Substitutions in a minibinder against a putative pre-16S rRNA nuclease

The target was the putative pre-16S rRNA nuclease from Peptoniphilus.

Target sequence: MNRFLGLDVGDKYIGVSISDTTCTIASNLVTIRRTSNDKAYEEIEGILNDYNIGTVVVGVPINMDGSDTVMSKRIRKFARKLTPKFGVEVIFQDERFTSIEAERTLIQSNVRRENRKKYIDQLAASIILQTYIDRMNNDND

Starting binder sequence: DNSEEILKFFIRSQRIQLEIFKKFDEIEEKNKNNPKKAKKEFKKGAKEFEKDMKEILKIIKKMAKKGDPDEITKAIIKLIESQIKAAKKLQ

All structures and binding effects described here were predicted by computation, and none was measured experimentally.

Round 1. The F21->Y + E28->F + E71->P variant was compared with the parent sequence (the best design so far, here the starting binder), and its predicted binding was judged worse. In the binder's first helix, Y21 kept the phenylalanine's contacts with target S19, D20, I25 and S27, reached I18, and hydrogen-bonded to the I25 backbone. However, binder position 28 lost target M1, and binder Q14 lost its hydrogen bond to target S27. P71, in the third helix, only grazed the target. The losses may have outweighed the new bond, and the variant was dropped.

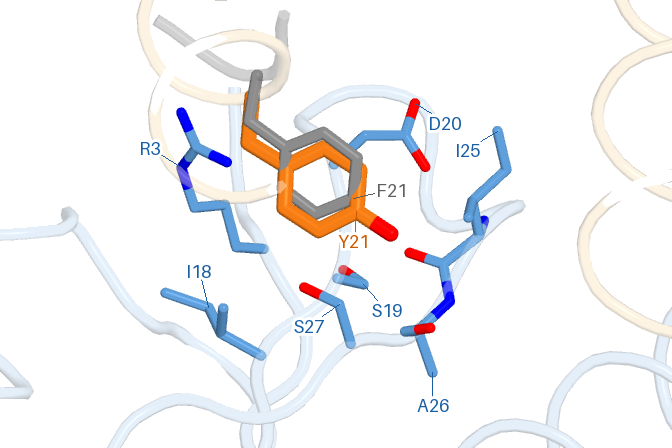
Binder F21->Y near target S19, D20, I25 and S27, with the old side chain in gray, the new one in orange and target residues in blue. In every panel, a dashed line is a polar contact in that particular model; the discussion ignores those that don't recur across predictions.

Round 2. For I72->V, predicted binding was unchanged relative to the parent sequence. Valine, one carbon smaller, lay against target I120 as isoleucine had, suggesting that this third-helix position did not need the extra bulk. The parent sequence was retained.

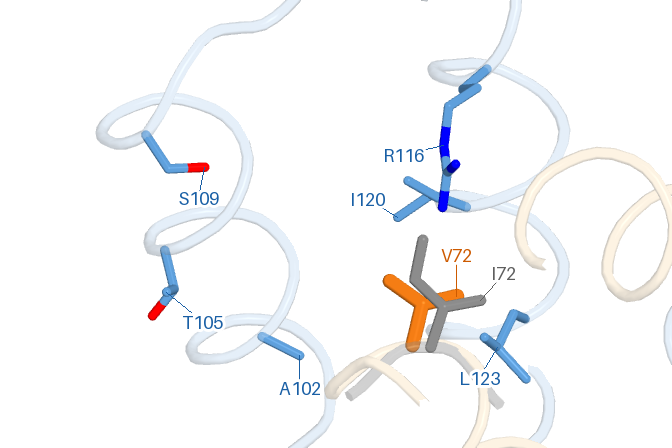
Binder I72->V with target R116, I120 and L123.

Round 3. F24->M + I72->S yielded a binder predicted to grip the target about as firmly as the parent sequence. Binder position 24, in the first helix, lost its contact with target D20. Binder S72 left target I120 but met E103 and hydrogen-bonded to R116, so polar contacts may have compensated for nonpolar ones. Neither substitution was kept.

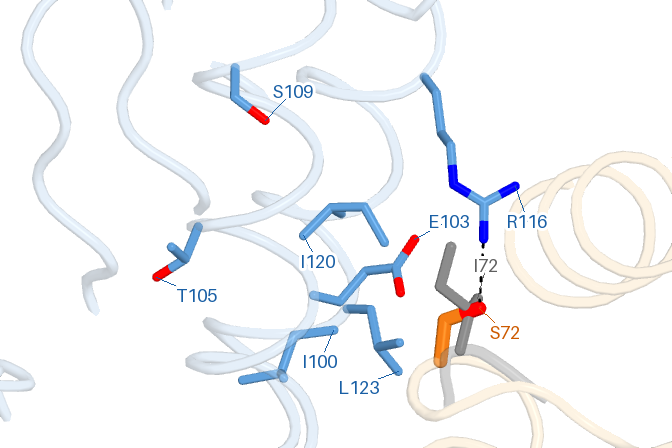
Binder I72->S with target E103, R116 and I120.

Round 4. The Q14->L variant was judged far worse than the parent sequence in predicted binding. From the first helix, binder Q14 had hydrogen-bonded to S27 and rested against N28, both in a target strand. Leucine kept the N28 contact, but its side chain cannot form hydrogen bonds. The missing polar link probably accounted for the decline, and the substitution was rejected.

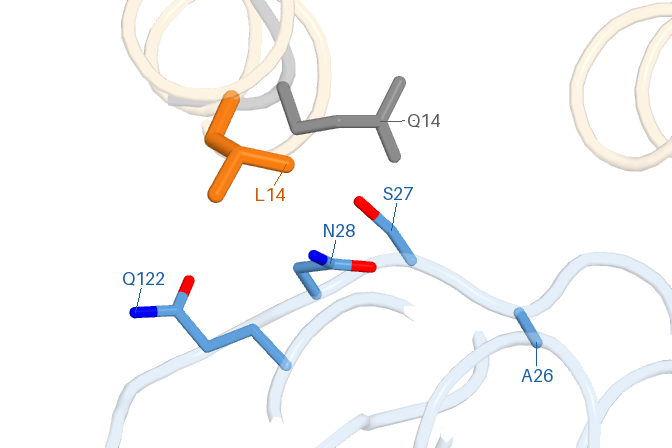
Binder Q14->L beside target S27 and N28.

Round 5. With L18->V + F21->D + E71->R, binding was predicted to weaken relative to the parent sequence. Binder D21 formed a salt bridge with target R3 but gave up the ring's broad contact with target S19, D20, I25 and S27. Binder V18 and R71 held no lasting contacts, and the links from binder Q14 to target S27 and binder D70 to target R116 disappeared. The new charge pair apparently could not cover these losses, and the set was discarded.

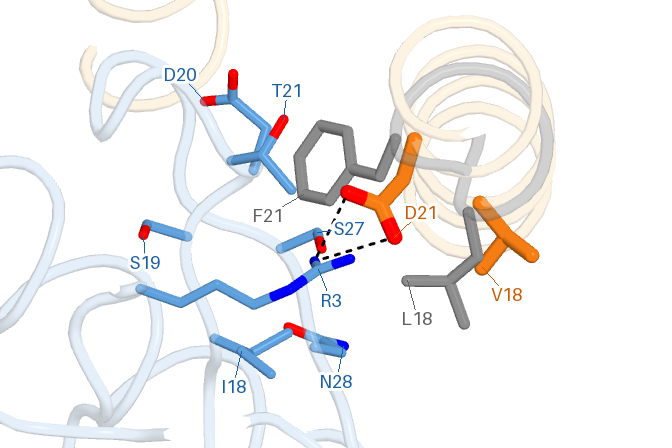
Binder F21->D + L18->V near target R3, S19, D20 and S27.

Round 6. S3->H + I11->A + F24->Y gave a binder expected to hold the target less firmly than the parent sequence. Along the first helix, H3 lost the serine's hydrogen bond to target R116, Y24 lost target D20, and A11 still met target Y119, though with a smaller side chain. The salt bridge from binder D70 to target R116 also broke. Any of these changes could have contributed, and none was adopted.

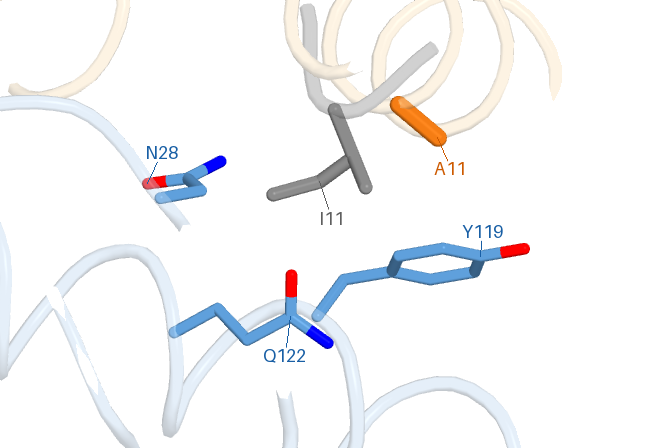
Binder I11->A with target N28, Y119 and Q122.

Round 7. The Q14->L + A87->Y variant was assessed against the parent sequence, and its predicted binding was far worse. The complex could not be modelled reliably, so no new contacts could be assigned. Binder A87, in the third helix, had just brushed target I25, and tyrosine might have crowded that spot. Q14->L had been very unfavorable alone, however, so the tyrosine's effect remained unknown. The pair was dropped.

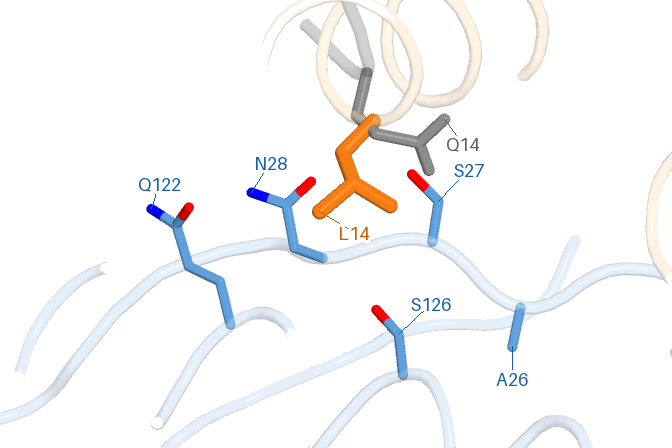
Binder Q14->L with target S27, N28 and Q122.

Round 8. For L90->Q, the prediction was weaker binding than with the parent sequence. At the end of the third helix, binder L90 had covered target loop residues T22, T24 and I25. Glutamine stayed against T24 and hydrogen-bonded to T22 but lost I25, while binder Q14 lost its bond to target S27. Nonpolar coverage seemed to suit this loop better than an added hydrogen bond, and leucine was retained.

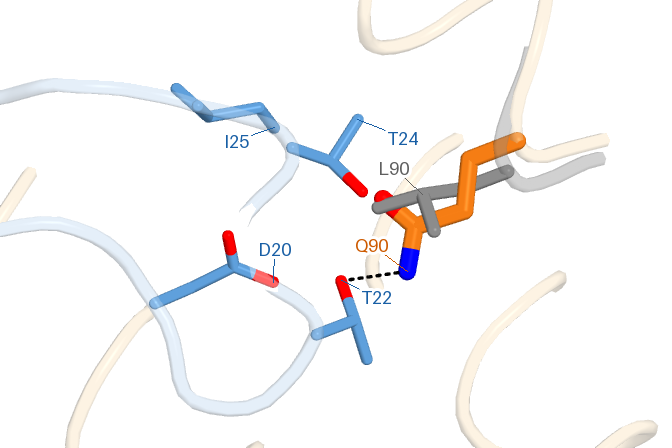
Binder L90->Q at target T22, T24 and I25.

Round 9. Q17->T + K89->R produced a binder predicted to grip the target more firmly than the parent sequence. In the first helix, T17 settled against target S27, whereas glutamine had made no stable contact. In the third, K89 had only skimmed target N137 and N138, but R89 formed a salt bridge with target D134, plausibly helped by arginine's long reach and broad charged group. Either gain could have been responsible. Both substitutions entered the parent sequence.

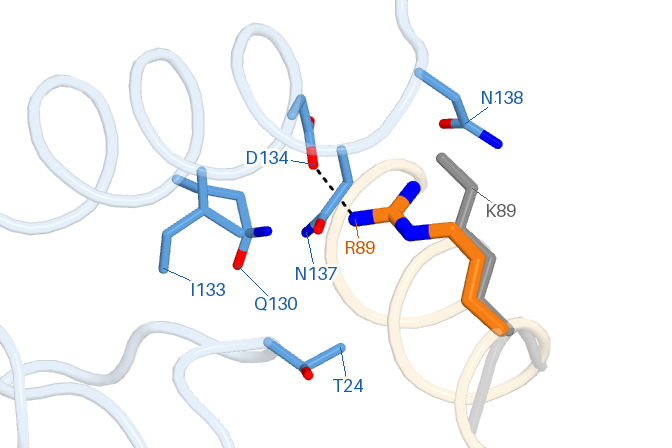
Binder K89->R near target D134, N137 and N138.

Round 10. The E28->R variant was judged equivalent to the parent sequence in predicted binding. Binder E28 had touched target M1, while arginine made only glancing contact with target T21. Tolerance of a charge reversal suggested that this first-helix position contributed little. The substitution was not carried forward.

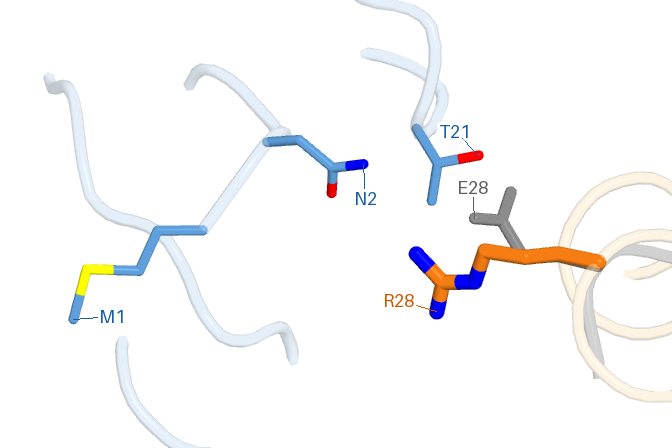
Binder E28->R near target M1 and T21.

Round 11. With F42->Y + A86->V, computed binding was greatly weakened relative to the parent sequence. Binder position 42, in the second helix, lost its faint contact with target T22. Binder V86, in the third, touched target I25 as well as T24, but nearby R89 lost its salt bridge to target D134 and binder L90 lost target T24. The branched valine may have displaced the helix end, although a role for the tyrosine could not be excluded. Both were rejected.

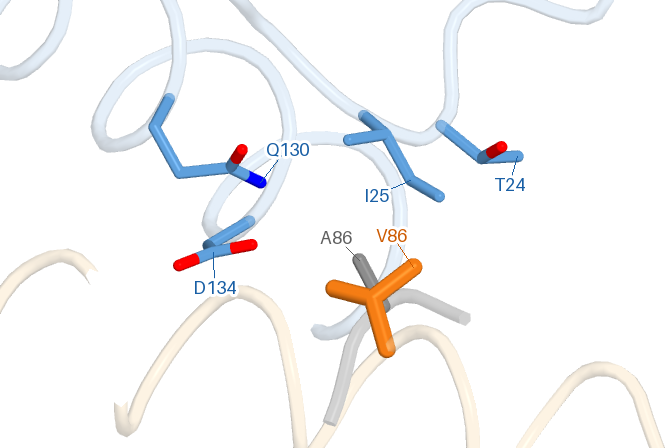
Binder A86->V with target T24, I25 and D134.

Round 12. F21->P gave a binder expected to grip less firmly than the parent sequence. Binder F21 had spanned target I18, S19, D20, I25 and S27, whereas proline scarcely reached target R3. Binder T17 also lost target S27. This patch appeared to need a large side chain, and proline may additionally have distorted the first helix. Phenylalanine stayed.

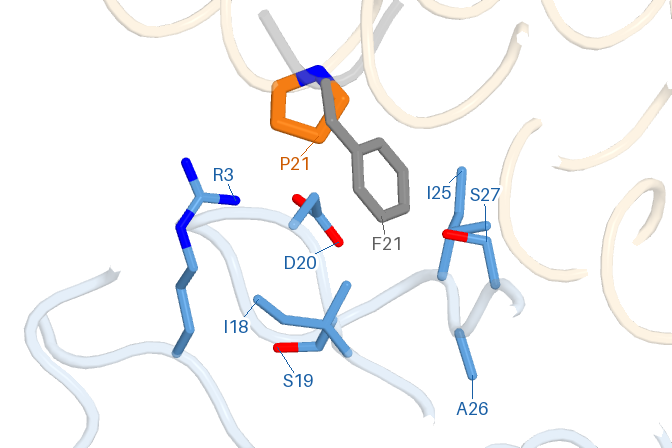
Binder F21->P with target R3, I18, S19, D20, I25 and S27.

Round 13. The R15->K variant was compared with the parent sequence, and its predicted binding was judged better. Neither side chain at this first-helix position engaged the target consistently. Elsewhere, binder Q14 gained a hydrogen bond to the target N28 backbone, and binder L7 and L79 met target R116 and L123, respectively, while other contacts with target R116 and Y119 were lost. These shifts did not clearly explain the improvement. K15 joined the parent sequence.

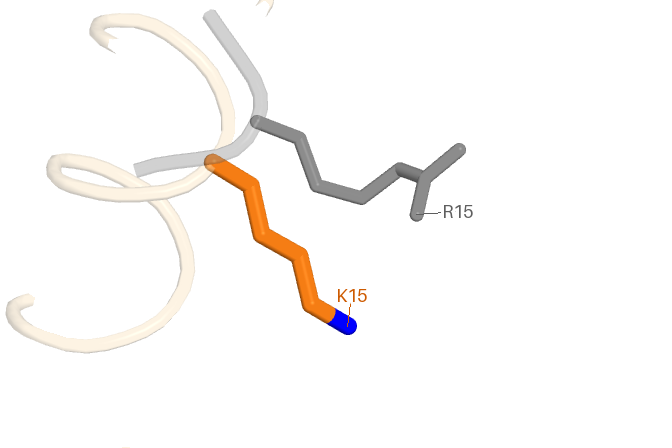
Binder R15->K, with no target residue close enough to be drawn.

Round 14. For I11->T + Q14->N + I72->V, predicted binding was weakened relative to the parent sequence. Binder T11 kept only marginal contact with target Y119. Binder N14 lost the glutamine's hydrogen bonds to target S27 and N28, perhaps because its amide sits one carbon closer to the helix. Binder V72 exchanged target I107 for I120. Since I72->V had been neutral in an earlier parent sequence, the first-helix substitutions were the likelier causes. The set was dropped.

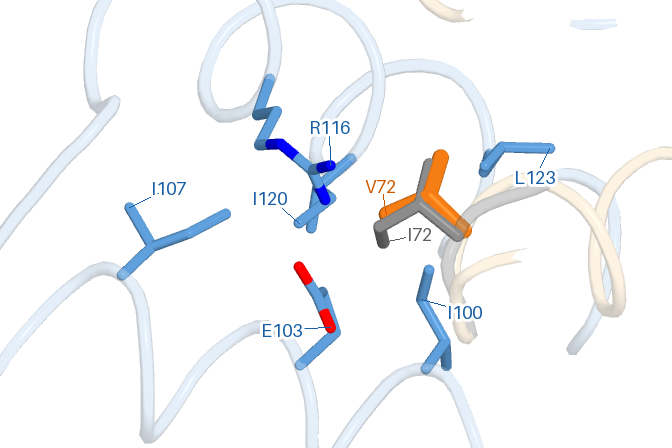
Binder I72->V among target E103, I107 and I120.

Round 15. I72->L + A86->G yielded a binder predicted to hold the target far less firmly than the parent sequence. Binder position 72 moved from target E103 and I107 to I120, and binder E71 lost target E103. Binder G86, lacking alanine's methyl group, largely lost touch with target T24 and I25. Glycine also tends to destabilize helices, making it a plausible cause, but the two effects were not separated. Neither substitution was kept.

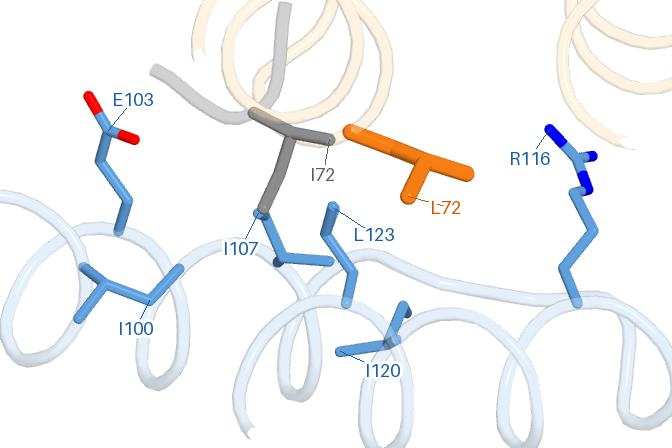
Binder I72->L among target E103, I107 and I120.

Round 16. The E4->Y + F21->D + I72->L variant was judged far worse than the parent sequence in modelled binding. Binder Y4 lost the glutamate's salt bridges to target R113 and R116. Binder D21 again traded the ring's broad contact for a salt bridge with target R3, and binder Q14 and L18 lost their links to target S27. Binder L72 shifted to target R116 and I120. Loosening at separate points along the first helix probably contributed, and the variant was discarded.

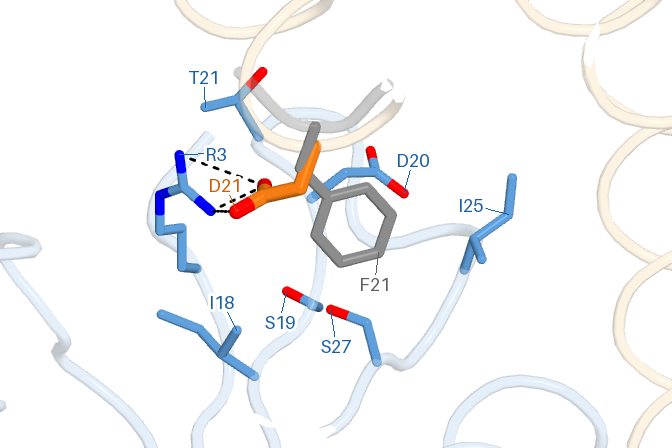
Binder F21->D with target R3, S19, D20, I25 and S27.

Round 17. With I72->A + L79->Y + S82->N, all in the third helix, binding was predicted to be much weaker than with the parent sequence. No dependable binding arrangement emerged. Previously, binder I72 had met target E103 and I107, binder S82 had grazed target Q130 and D134, and binder L79 had fitted against L123, S126 and Q130 of a target helix. Tyrosine may have been too bulky for that site, but this could not be checked from contacts. The set was rejected.

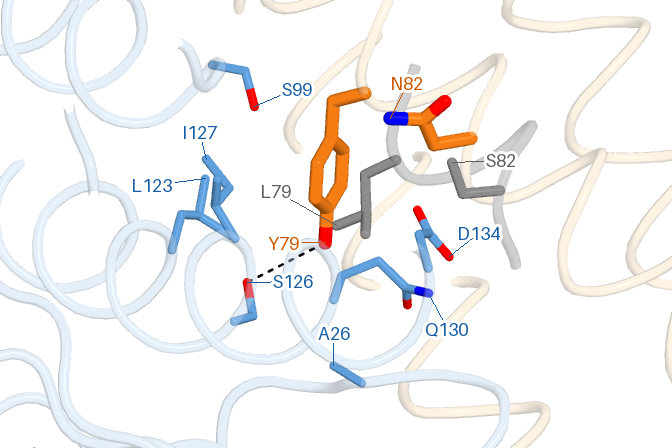
Binder L79->Y + S82->N near target L123, S126, Q130 and D134.

Round 18. I20->L + F24->L + F49->Y gave a binder predicted to grip the target more firmly than the parent sequence. Binder L20 lightly touched target I25 and binder L24 rested against target D20, where neither predecessor had a persistent contact in that parent. Binder Y49, in the second helix, kept the ring contact with target I25. Binder R89 gained a hydrogen bond to the target T24 backbone, while binder L79 lost target Q130. A closer fit around this target loop was a plausible explanation, though no single substitution could be credited. All three were kept.

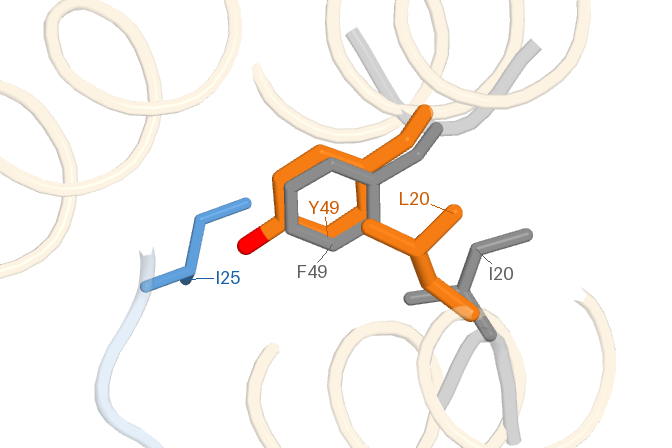
Binder F49->Y + I20->L beside target I25.

The best design overall carried R15->K + Q17->T + I20->L + F24->L + F49->Y + K89->R. It was predicted to bind far better than the starting binder, and its interface was modelled with confidence.

Final binder sequence: DNSEEILKFFIRSQKITLELFKKLDEIEEKNKNNPKKAKKEFKKGAKEYEKDMKEILKIIKKMAKKGDPDEITKAIIKLIESQIKAAKRLQ

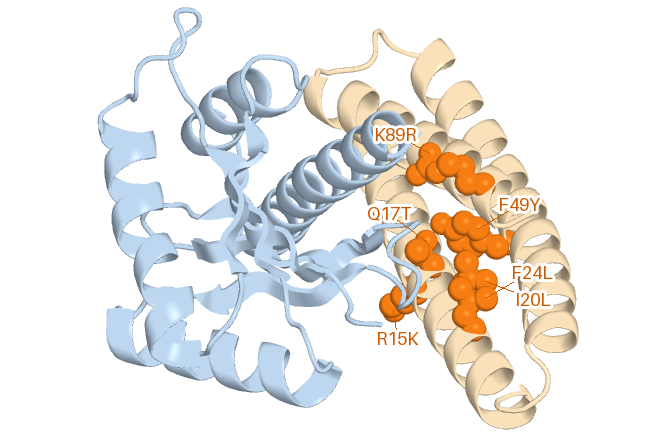
The final complex, with the target in pale blue, the binder in pale orange and side chains that differ from the start as orange spheres.

The predictions favored a binder anchored on the target surface from I18 to N28. Glutamine at binder position 14 supplied hydrogen bonding to target S27 and N28, and phenylalanine at 21 covered target I18, S19, D20, I25 and S27. Around target T24 and I25, the preferred arrangement had a small alanine at binder position 86, a nonpolar leucine at 90 and an aromatic ring at 49. Binder Q83 bonded to the target A26 backbone and binder D25 paired with target R3, although neither was varied.

Against the target helices, the favored design placed nonpolar side chains at binder positions 7, 10, 11, 72, 76 and 79, facing target I107, R116, Y119, I120, L123 and I127. Arginine at binder position 89 paired with target D134. Binder position 28 tolerated a charge reversal, and 72 tolerated valine.

On the evidence of single substitutions, the predictions favored avoiding leucine at binder position 14, proline at 21 and glutamine at 90. Asparagine at 14, aspartate or tyrosine at 21, glycine or valine at 86, leucine at 72 and tyrosine at 79 were less certain liabilities, having appeared only in combinations. Overall, the predictions favored preserving close nonpolar contact and the Q14 hydrogen bonds, and adding polar contacts only where these stayed intact.